# Antibody replacements against a Mor transcription activator family protein

The target was a Mor transcription activator family protein from Candidatus Accumulibacter.

Target sequence (residues cited without a prefix): MLPRFEDLDPETSNLVESFLPASALEMVRLIGLQAALLLIEHFGGTEVHFIREKETCFPRDFLALAKVIGTEKAAILAREYPEADRMYVPRCLKAMNALRNREIMALADKMIREKSRWKVYIDLARQYGTSTRTIQGILNGKGKRA

Starting Fv (heavy chain H: and light chain L:, each numbered sequentially): VH: QVQLQQSRAELARPGASVKMSCKASGYTFTADRIQWVKQRPGQALEWIGYIIPSVDFIKNNQKFKDKATLTADKSSSTAYMQLSSLTSDDSAVYYCARESLFRSYWGQGTTLTVSS VL: DIVLTQSPAILSVTPGDSVSLSCRASQSVDEELHWYQQRSHESPRLLITYISSLKSGIPSRFSGNGSGTDFTLNINSVETEDFGMYFCQQDMYGLGTFGGGTKLEIK

Predicted structure:
Amino acid sequence: MLPRFEDLDPETSNLVESFLPASALEMVRLIGLQAALLLIEHFGGTEVHFIREKETCFPRDFLALAKVIGTEKAAILAREYPEADRMYVPRCLKAMNALRNREIMALADKMIREKSRWKVYIDLARQYGTSTRTIQGILNGKGKRA
Amino acid sequence: QVQLQQSRAELARPGASVKMSCKASGYTFTADRIQWVKQRPGQALEWIGYIIPSVDFIKNNQKFKDKATLTADKSSSTAYMQLSSLTSDDSAVYYCARESLFRSYWGQGTTLTVSS
Amino acid sequence: DIVLTQSPAILSVTPGDSVSLSCRASQSVDEELHWYQQRSHESPRLLITYISSLKSGIPSRFSGNGSGTDFTLNINSVETEDFGMYFCQQDMYGLGTFGGGTKLEIK
Repeated sequence: MLPRFEDLDPETSNLVESFLPASALEMVRLIGLQAALLLIEHFGGTEVHFIREKETCFPRDFLALAKVIGTEKAAILAREYPEADRMYVPRCLKAMNALRNREIMALADKMIREKSRWKVYIDLARQYGTSTRTIQGILNGKGKRA
Repeated sequence: QVQLQQSRAELARPGASVKMSCKASGYTFTADRIQWVKQRPGQALEWIGYIIPSVDFIKNNQKFKDKATLTADKSSSTAYMQLSSLTSDDSAVYYCARESLFRSYWGQGTTLTVSS
Repeated sequence: DIVLTQSPAILSVTPGDSVSLSCRASQSVDEELHWYQQRSHESPRLLITYISSLKSGIPSRFSGNGSGTDFTLNINSVETEDFGMYFCQQDMYGLGTFGGGTKLEIK
């Protein structure tokens, strides 16, 4: 499982879960919050198919899941999902935006100790693939913009 | 600054194959997905599919399942699309696009001309 | 298959006019409706995601609304750089589809 979302504090965890739809909360129940958030981050808005097309082929979608959440948790999803061999992963934009913005704010607090504010904006914009204006808006309390 | 640079225009014969590239720069090639879109002259945009390079996860429009093959090379931050069994209907501009939670970035397009 | 029908096909206006472009889906796409602009000889540019969320760097004269199957892109006080093609896209279940487009042209 990829090393991300490992140490969410209880306040952040409760906030994020409050924004999750029921289908995402079921994933949290099956594989835990960290793995569910990884799944949403990488596969949000996609449909995962667990059926093999041929007996000699390993399911490609299962292998993609296992790279992110590990084989054990991917197997839990493949076994426990009741729908016709497929699973829709919701985008969860509100939850993911809240999580992203808290992460950016925490990183900026550490970085401002060693860098100018403008260099912090540049570095975070590159890390998150966005503009310095967007980063500035998040850090100044304007992070509700899409 | 984020950029997607696509490969040069292609001229091909019917029945051939071509492979186009889309190179990302200015950010880390991460959980983002690279989409491919077809546009024939004067016509609407037509979605081909996407790849999530970090995990090699691919979804195609069923129409393009046997036409387009999507791959990626993480080490070079480059996504690829191969078009096979070319016909005149494949003559179009092909765009790659990165979609993220923040912004949408599009390549400049690769023009493919298929002529006998 | 979800079909997006855009209307009108061509909309001729004078700079300063306010316009509305329609996108109708053959079935509900929930909130998975996006709007793109394509100026002549340029790549498409994403304007609005999820019906009404304006992308960073897009002027506030653009707005979107609608629900379920009926969606609208609004341009308040059209500027000369706004002329071109406009497409709606749905990507419910990760299967993208574009509408046929509306051409916004100078009168």

All structures and changes in binding were computed, and none was tested experimentally.

## Trial 1

Replacing S to N at position H:100, R to Y at H:103 and E to D at L:32 was predicted to weaken binding. H:S100 and H:R103, in CDR-H3, had only grazed the target's G129–S131 loop, while L:E32 had formed a salt bridge with target R91. The variant could not be placed reliably, so the cause was unclear, and the starting design remained the current lead.

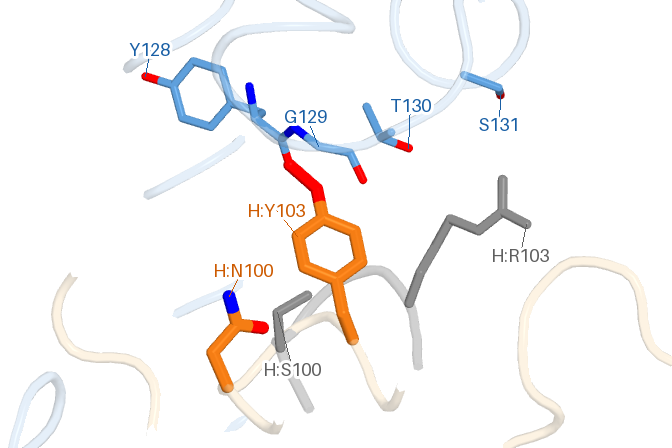
R to Y at H:103 and S to N at H:100 near target Y128–S131, with old side chains gray, new ones orange and target residues blue. Throughout, dashed lines are the polar contacts of just the one model drawn; the text goes by what most predictions agree on, which may be fewer bonds.

## Trial 2

A to Y at position H:31 and F to Q at H:102 were predicted to weaken binding sharply. H:F102 had packed against R100, I104, Y128, T130, T134 and I138, whereas H:A31 had just brushed E41 and H42. No dependable pose emerged. Polar glutamine plausibly suited that partly greasy surface poorly, though the bulky tyrosine could also have interfered.

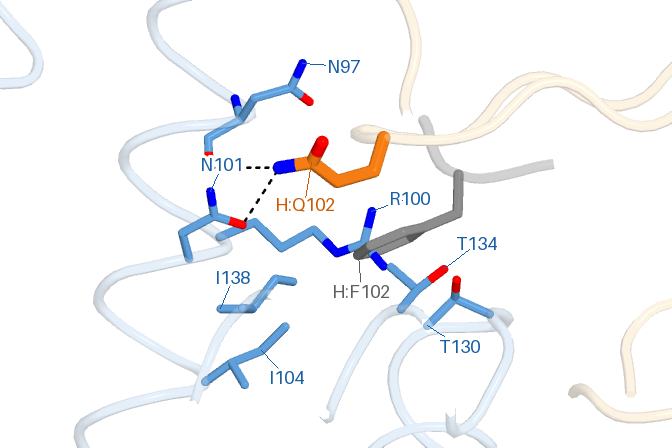
F to Q at H:102 near target R100, I104, T134 and I138.

## Trial 3

R to Y at position H:103 and E to D at L:32, now with M to L at L:92, were predicted to strengthen binding. The pose shifted, and H:Y103 packed against Y128, a natural partner for an aromatic ring. The shorter L:D32 kept the R91 salt bridge, and L:92 made no lasting contact before or after. H:Y50 exchanged packing on T46 for a hydrogen bond, while H:K59 lost its salt bridge to D61. This became the current lead, with no replacement individually responsible as far as one could tell.

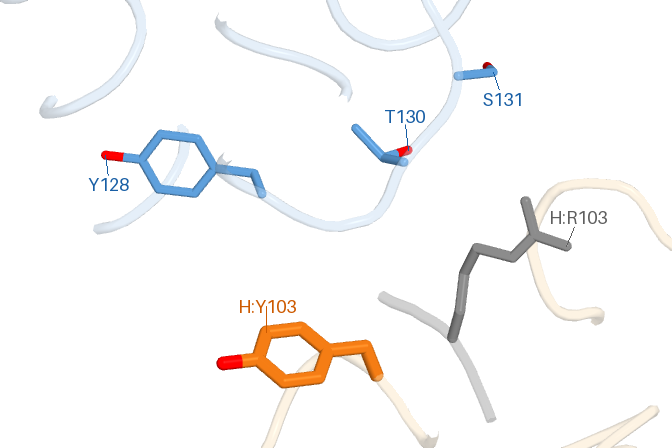
R to Y at H:103 near target Y128, T130 and S131.

## Trial 4

Y to E at position H:50, S to T at L:56 and Y to S at L:93 brought a large predicted weakening. H:Y50 had hydrogen-bonded to T46, L:Y93 had lain against E47 and Y88, and L:S56 had engaged T130 and S131. The new complex was too uncertain to interpret, but removing both rings from the target's strands was a likely cost.

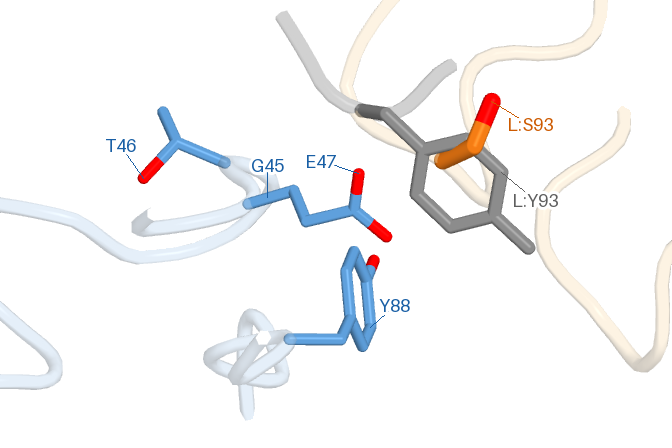
Y to S at L:93 near target G45–E47 and Y88.

## Trial 5

Binding was predicted to weaken greatly with I to T at position H:52, D to F at H:56 and D to S at L:91. L:S91 hydrogen-bonded to target R91 but could not reproduce the aspartate's salt bridge, suggesting that charge mattered here. Both heavy-chain positions remained marginal contacts, while H:V55 left F43 and H:Y50 lost its bond to T46.

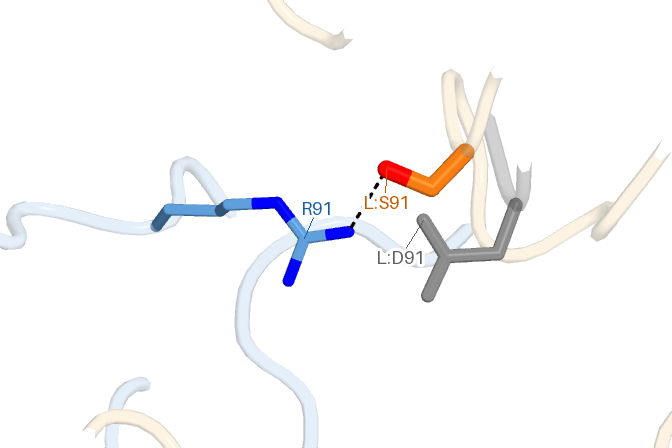
D to S at L:91 beside target R91.

## Trial 6

F to S at position H:29 and S to L at L:56 were predicted to strengthen binding. L:L56 still packed on T130 but gave up the hydrogen bond to the S131 backbone. H:29 had no persistent contact in either form, yet nearby H:T30 and H:R33 gained hydrogen bonds to H42 and its backbone, respectively. A subtle resettling of CDR-H1 may have been responsible. Both replacements entered the current lead.

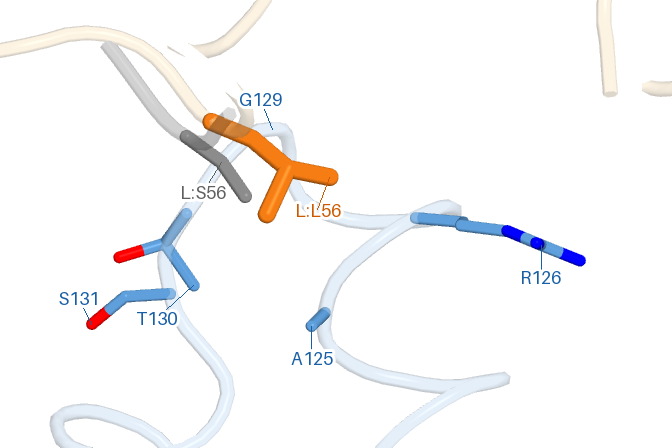
S to L at L:56 near target G129–S131, with the old binder overlaid on the new pose.

## Trial 7

Together, R to L at position H:33, K to T at H:59 and Y to T at L:93 were predicted to weaken binding severely. Leucine could not supply the arginine's hydrogen bonds to the H42 and G44 backbone, and L:T93 scarcely reached Y88. H:T59 preserved the bond to the E47 backbone, making it the least obvious culprit. The pose moved, and H:E99 took over a salt bridge to R91 as L:D32 lost its own.

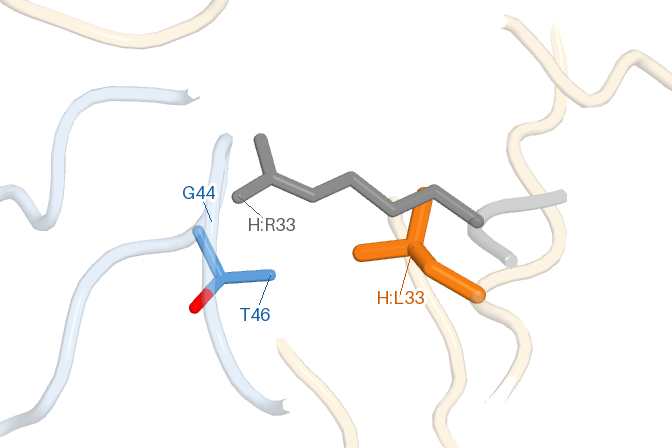
R to L at H:33 near target G44 and T46, with the old binder overlaid on the new pose.

## Trial 8

A to S at position H:31, Y to W at H:105 and Y to Q at L:93 were also predicted to weaken binding markedly. H:S31 packed on E41 and H42 as alanine had, and H:105 lost only a glancing contact with R126. L:Q93, however, lost the packing on E47 and Y88 and the backbone hydrogen bond to T46, and H:Y50 also let go of T46. The missing L:93 ring was the likeliest explanation.

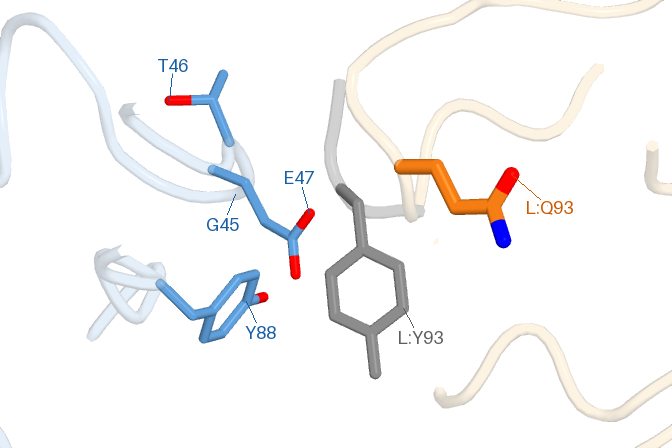
Y to Q at L:93 near target G45–E47 and Y88.

## Trial 9

D to E at position L:30, L to G at L:56 and L to N at L:92 left predicted binding essentially unchanged. L:30 and L:92 stayed clear of the target. Glycine reduced the packing on T130 to a light touch, while H:Q1 picked up R126. The leucine at L:56 therefore looked dispensable, although the current lead was kept.

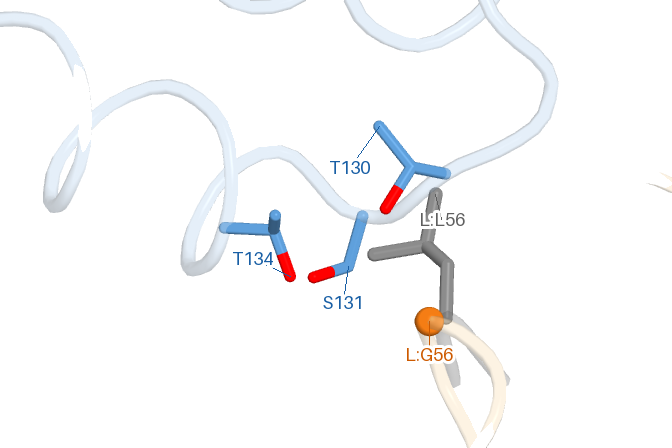
L to G at L:56 near target T130, S131 and T134, with the old binder overlaid on the new pose.

## Trial 10

S to G at position H:54 and F to L at H:57 were predicted to weaken binding substantially. H:F57 had spanned F43, T46, V48, D61 and A64, and the smaller leucine no longer reached T46 or V48. Glycine removed only faint contacts with H42 and K67. H:R33, H:Y50 and H:I52 also lost interactions, which a restored H:K59–D61 salt bridge did not offset. Hydrophobicity alone seemed insufficient at H:57.

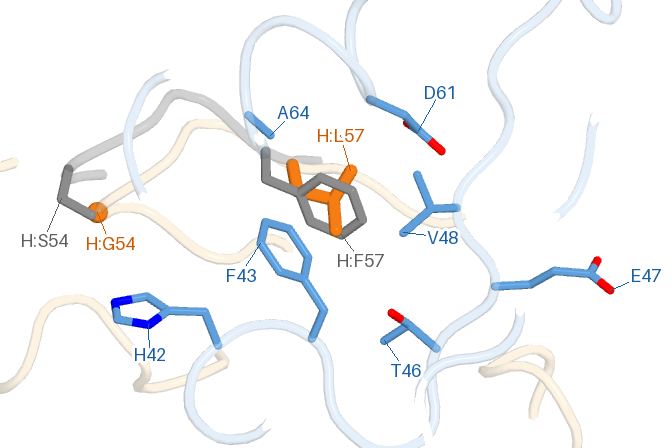
F to L at H:57 and S to G at H:54 near target H42, F43, T46, V48, D61 and A64.

## Trial 11

Predicted binding held steady after T to S at position H:30 and D to E at L:30. Serine kept the hydrogen bond to H42, suggesting that the hydroxyl mattered more than threonine's methyl group, and L:30 again made no stable contact. Neither replacement was adopted.

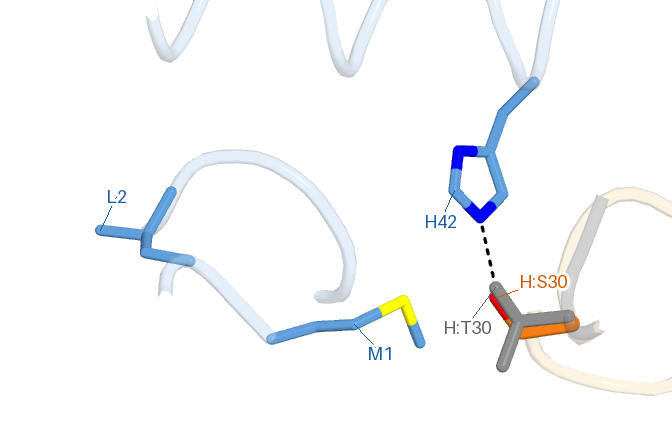
T to S at H:30 near target M1, L2 and H42.

## Trial 12

I to M at position H:52, K to R at L:55 and L to P at L:92 were predicted to weaken binding. H:M52 reached H42 as well as F43, but its CDR-H2 neighbors suffered: H:V55 left F43, and H:D56 and H:I58 left R60. Neither light-chain position engaged the target. The longer methionine may have displaced its loop, or proline may have strained CDR-L3.

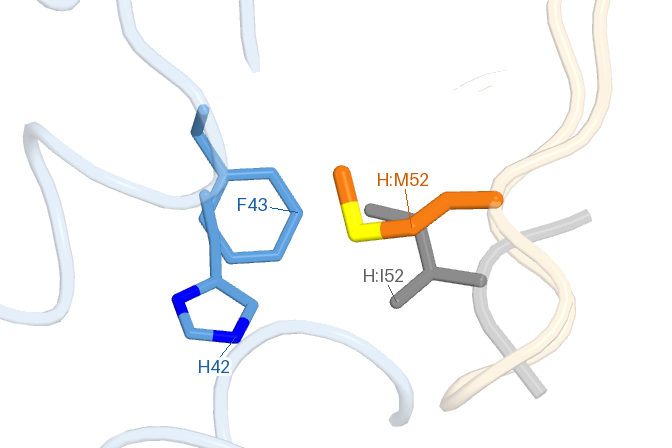
I to M at H:52 beside target H42 and F43.

## Trial 13

F to M at position H:57, F to H at H:102 and L to Y at L:92 produced a steep predicted weakening. The phenylalanines had rested on separate sites, H:F57 around F43 and A64 and H:F102 on R100, while L:L92 had no regular partner. Without a trustworthy pose, flexible methionine and polar histidine could only be suspected of packing less well.

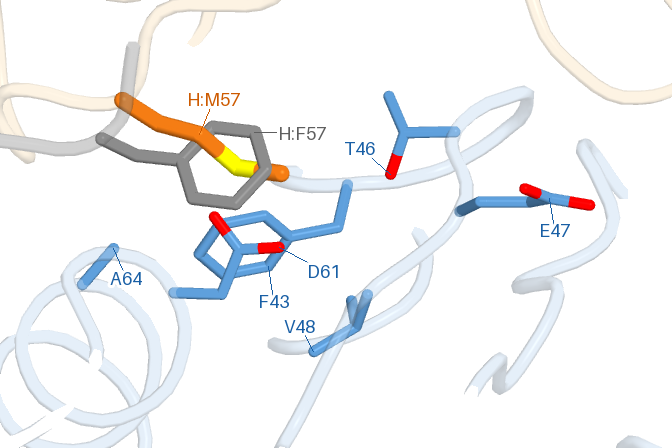
F to M at H:57 near target F43, T46, V48, D61 and A64.

## Trial 14

T to S at position H:30 and D to E at L:30, joined by F to Y at H:102, were predicted to leave binding about the same. The first two had been neutral in trial 11, so tyrosine appeared well tolerated. It kept the R100 packing and added Y128, while H:Y27 lost Q127. The current lead stood.

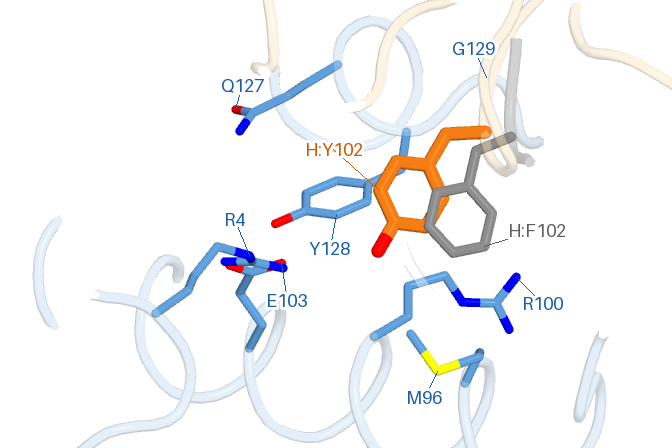
F to Y at H:102 near target M96, R100 and Y128.

## Trial 15

S to N at position H:100, S to N at L:53 and L back to S at L:56 were predicted to strengthen binding. L:S56 kept the T130 packing and added hydrogen bonds to T130 and S131, including the S131 backbone. Neither asparagine held a target contact, though H:Y27 gained packing on R126 and H:T30 on H42. Serine seemed to suit this polar loop, but the design had also improved when it was removed in trial 6, so context probably mattered. All three replacements were kept.

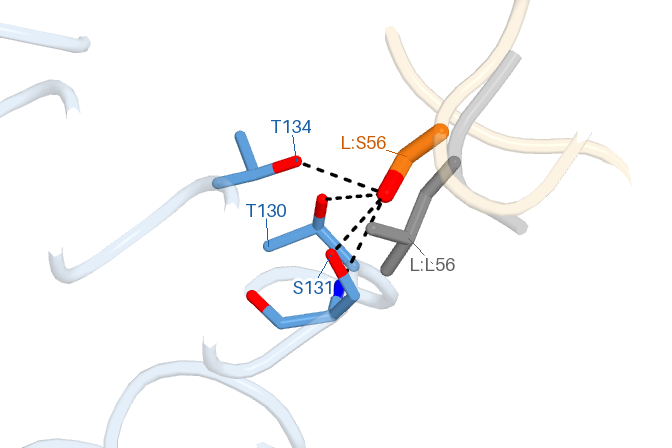
L to S at L:56 near target T130, S131 and T134, with the old binder overlaid on the new pose.

## The best design

The trial 15 design was the best overall, with a confidently modeled interface and far stronger predicted binding than the start. It carried H:S29, H:N100, H:Y103, L:D32, L:N53 and L:L92. Only H:Y103, now against G129, and L:D32 made steady target contacts, so the contacts explained just part of the gain.

Final sequence: VH: QVQLQQSRAELARPGASVKMSCKASGYTSTADRIQWVKQRPGQALEWIGYIIPSVDFIKNNQKFKDKATLTADKSSSTAYMQLSSLTSDDSAVYYCARENLFYSYWGQGTTLTVSS VL: DIVLTQSPAILSVTPGDSVSLSCRASQSVDEDLHWYQQRSHESPRLLITYISNLKSGIPSRFSGNGSGTDFTLNINSVETEDFGMYFCQQDLYGLGTFGGGTKLEIK

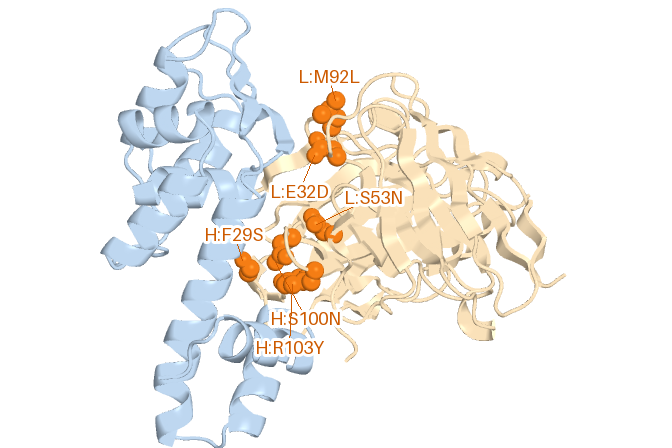
The final complex, with the target pale blue, the binder pale orange and side chains differing from the start as orange spheres.

## What this target wants

The predictions favored aromatic rings on separate patches: phenylalanine at H:57 against F43, T46, D61 and A64, tyrosine at L:93 against E47 and Y88, and phenylalanine or tyrosine at H:102 against R100. Around target R91 they favored acidic side chains at L:32 and L:91, with L:Y50 packed alongside. The best design also used H:R33 to bond to the H42 and G44 backbone, a small hydroxyl side chain at H:30 for H42, and serine at L:56 for T130 and S131.

The changes to avoid were shrinking those rings or swapping them for more polar, nonaromatic or histidine side chains, and removing H:R33, H:Y50 or the charge at L:91. Each accompanied a large predicted weakening, though always alongside other replacements.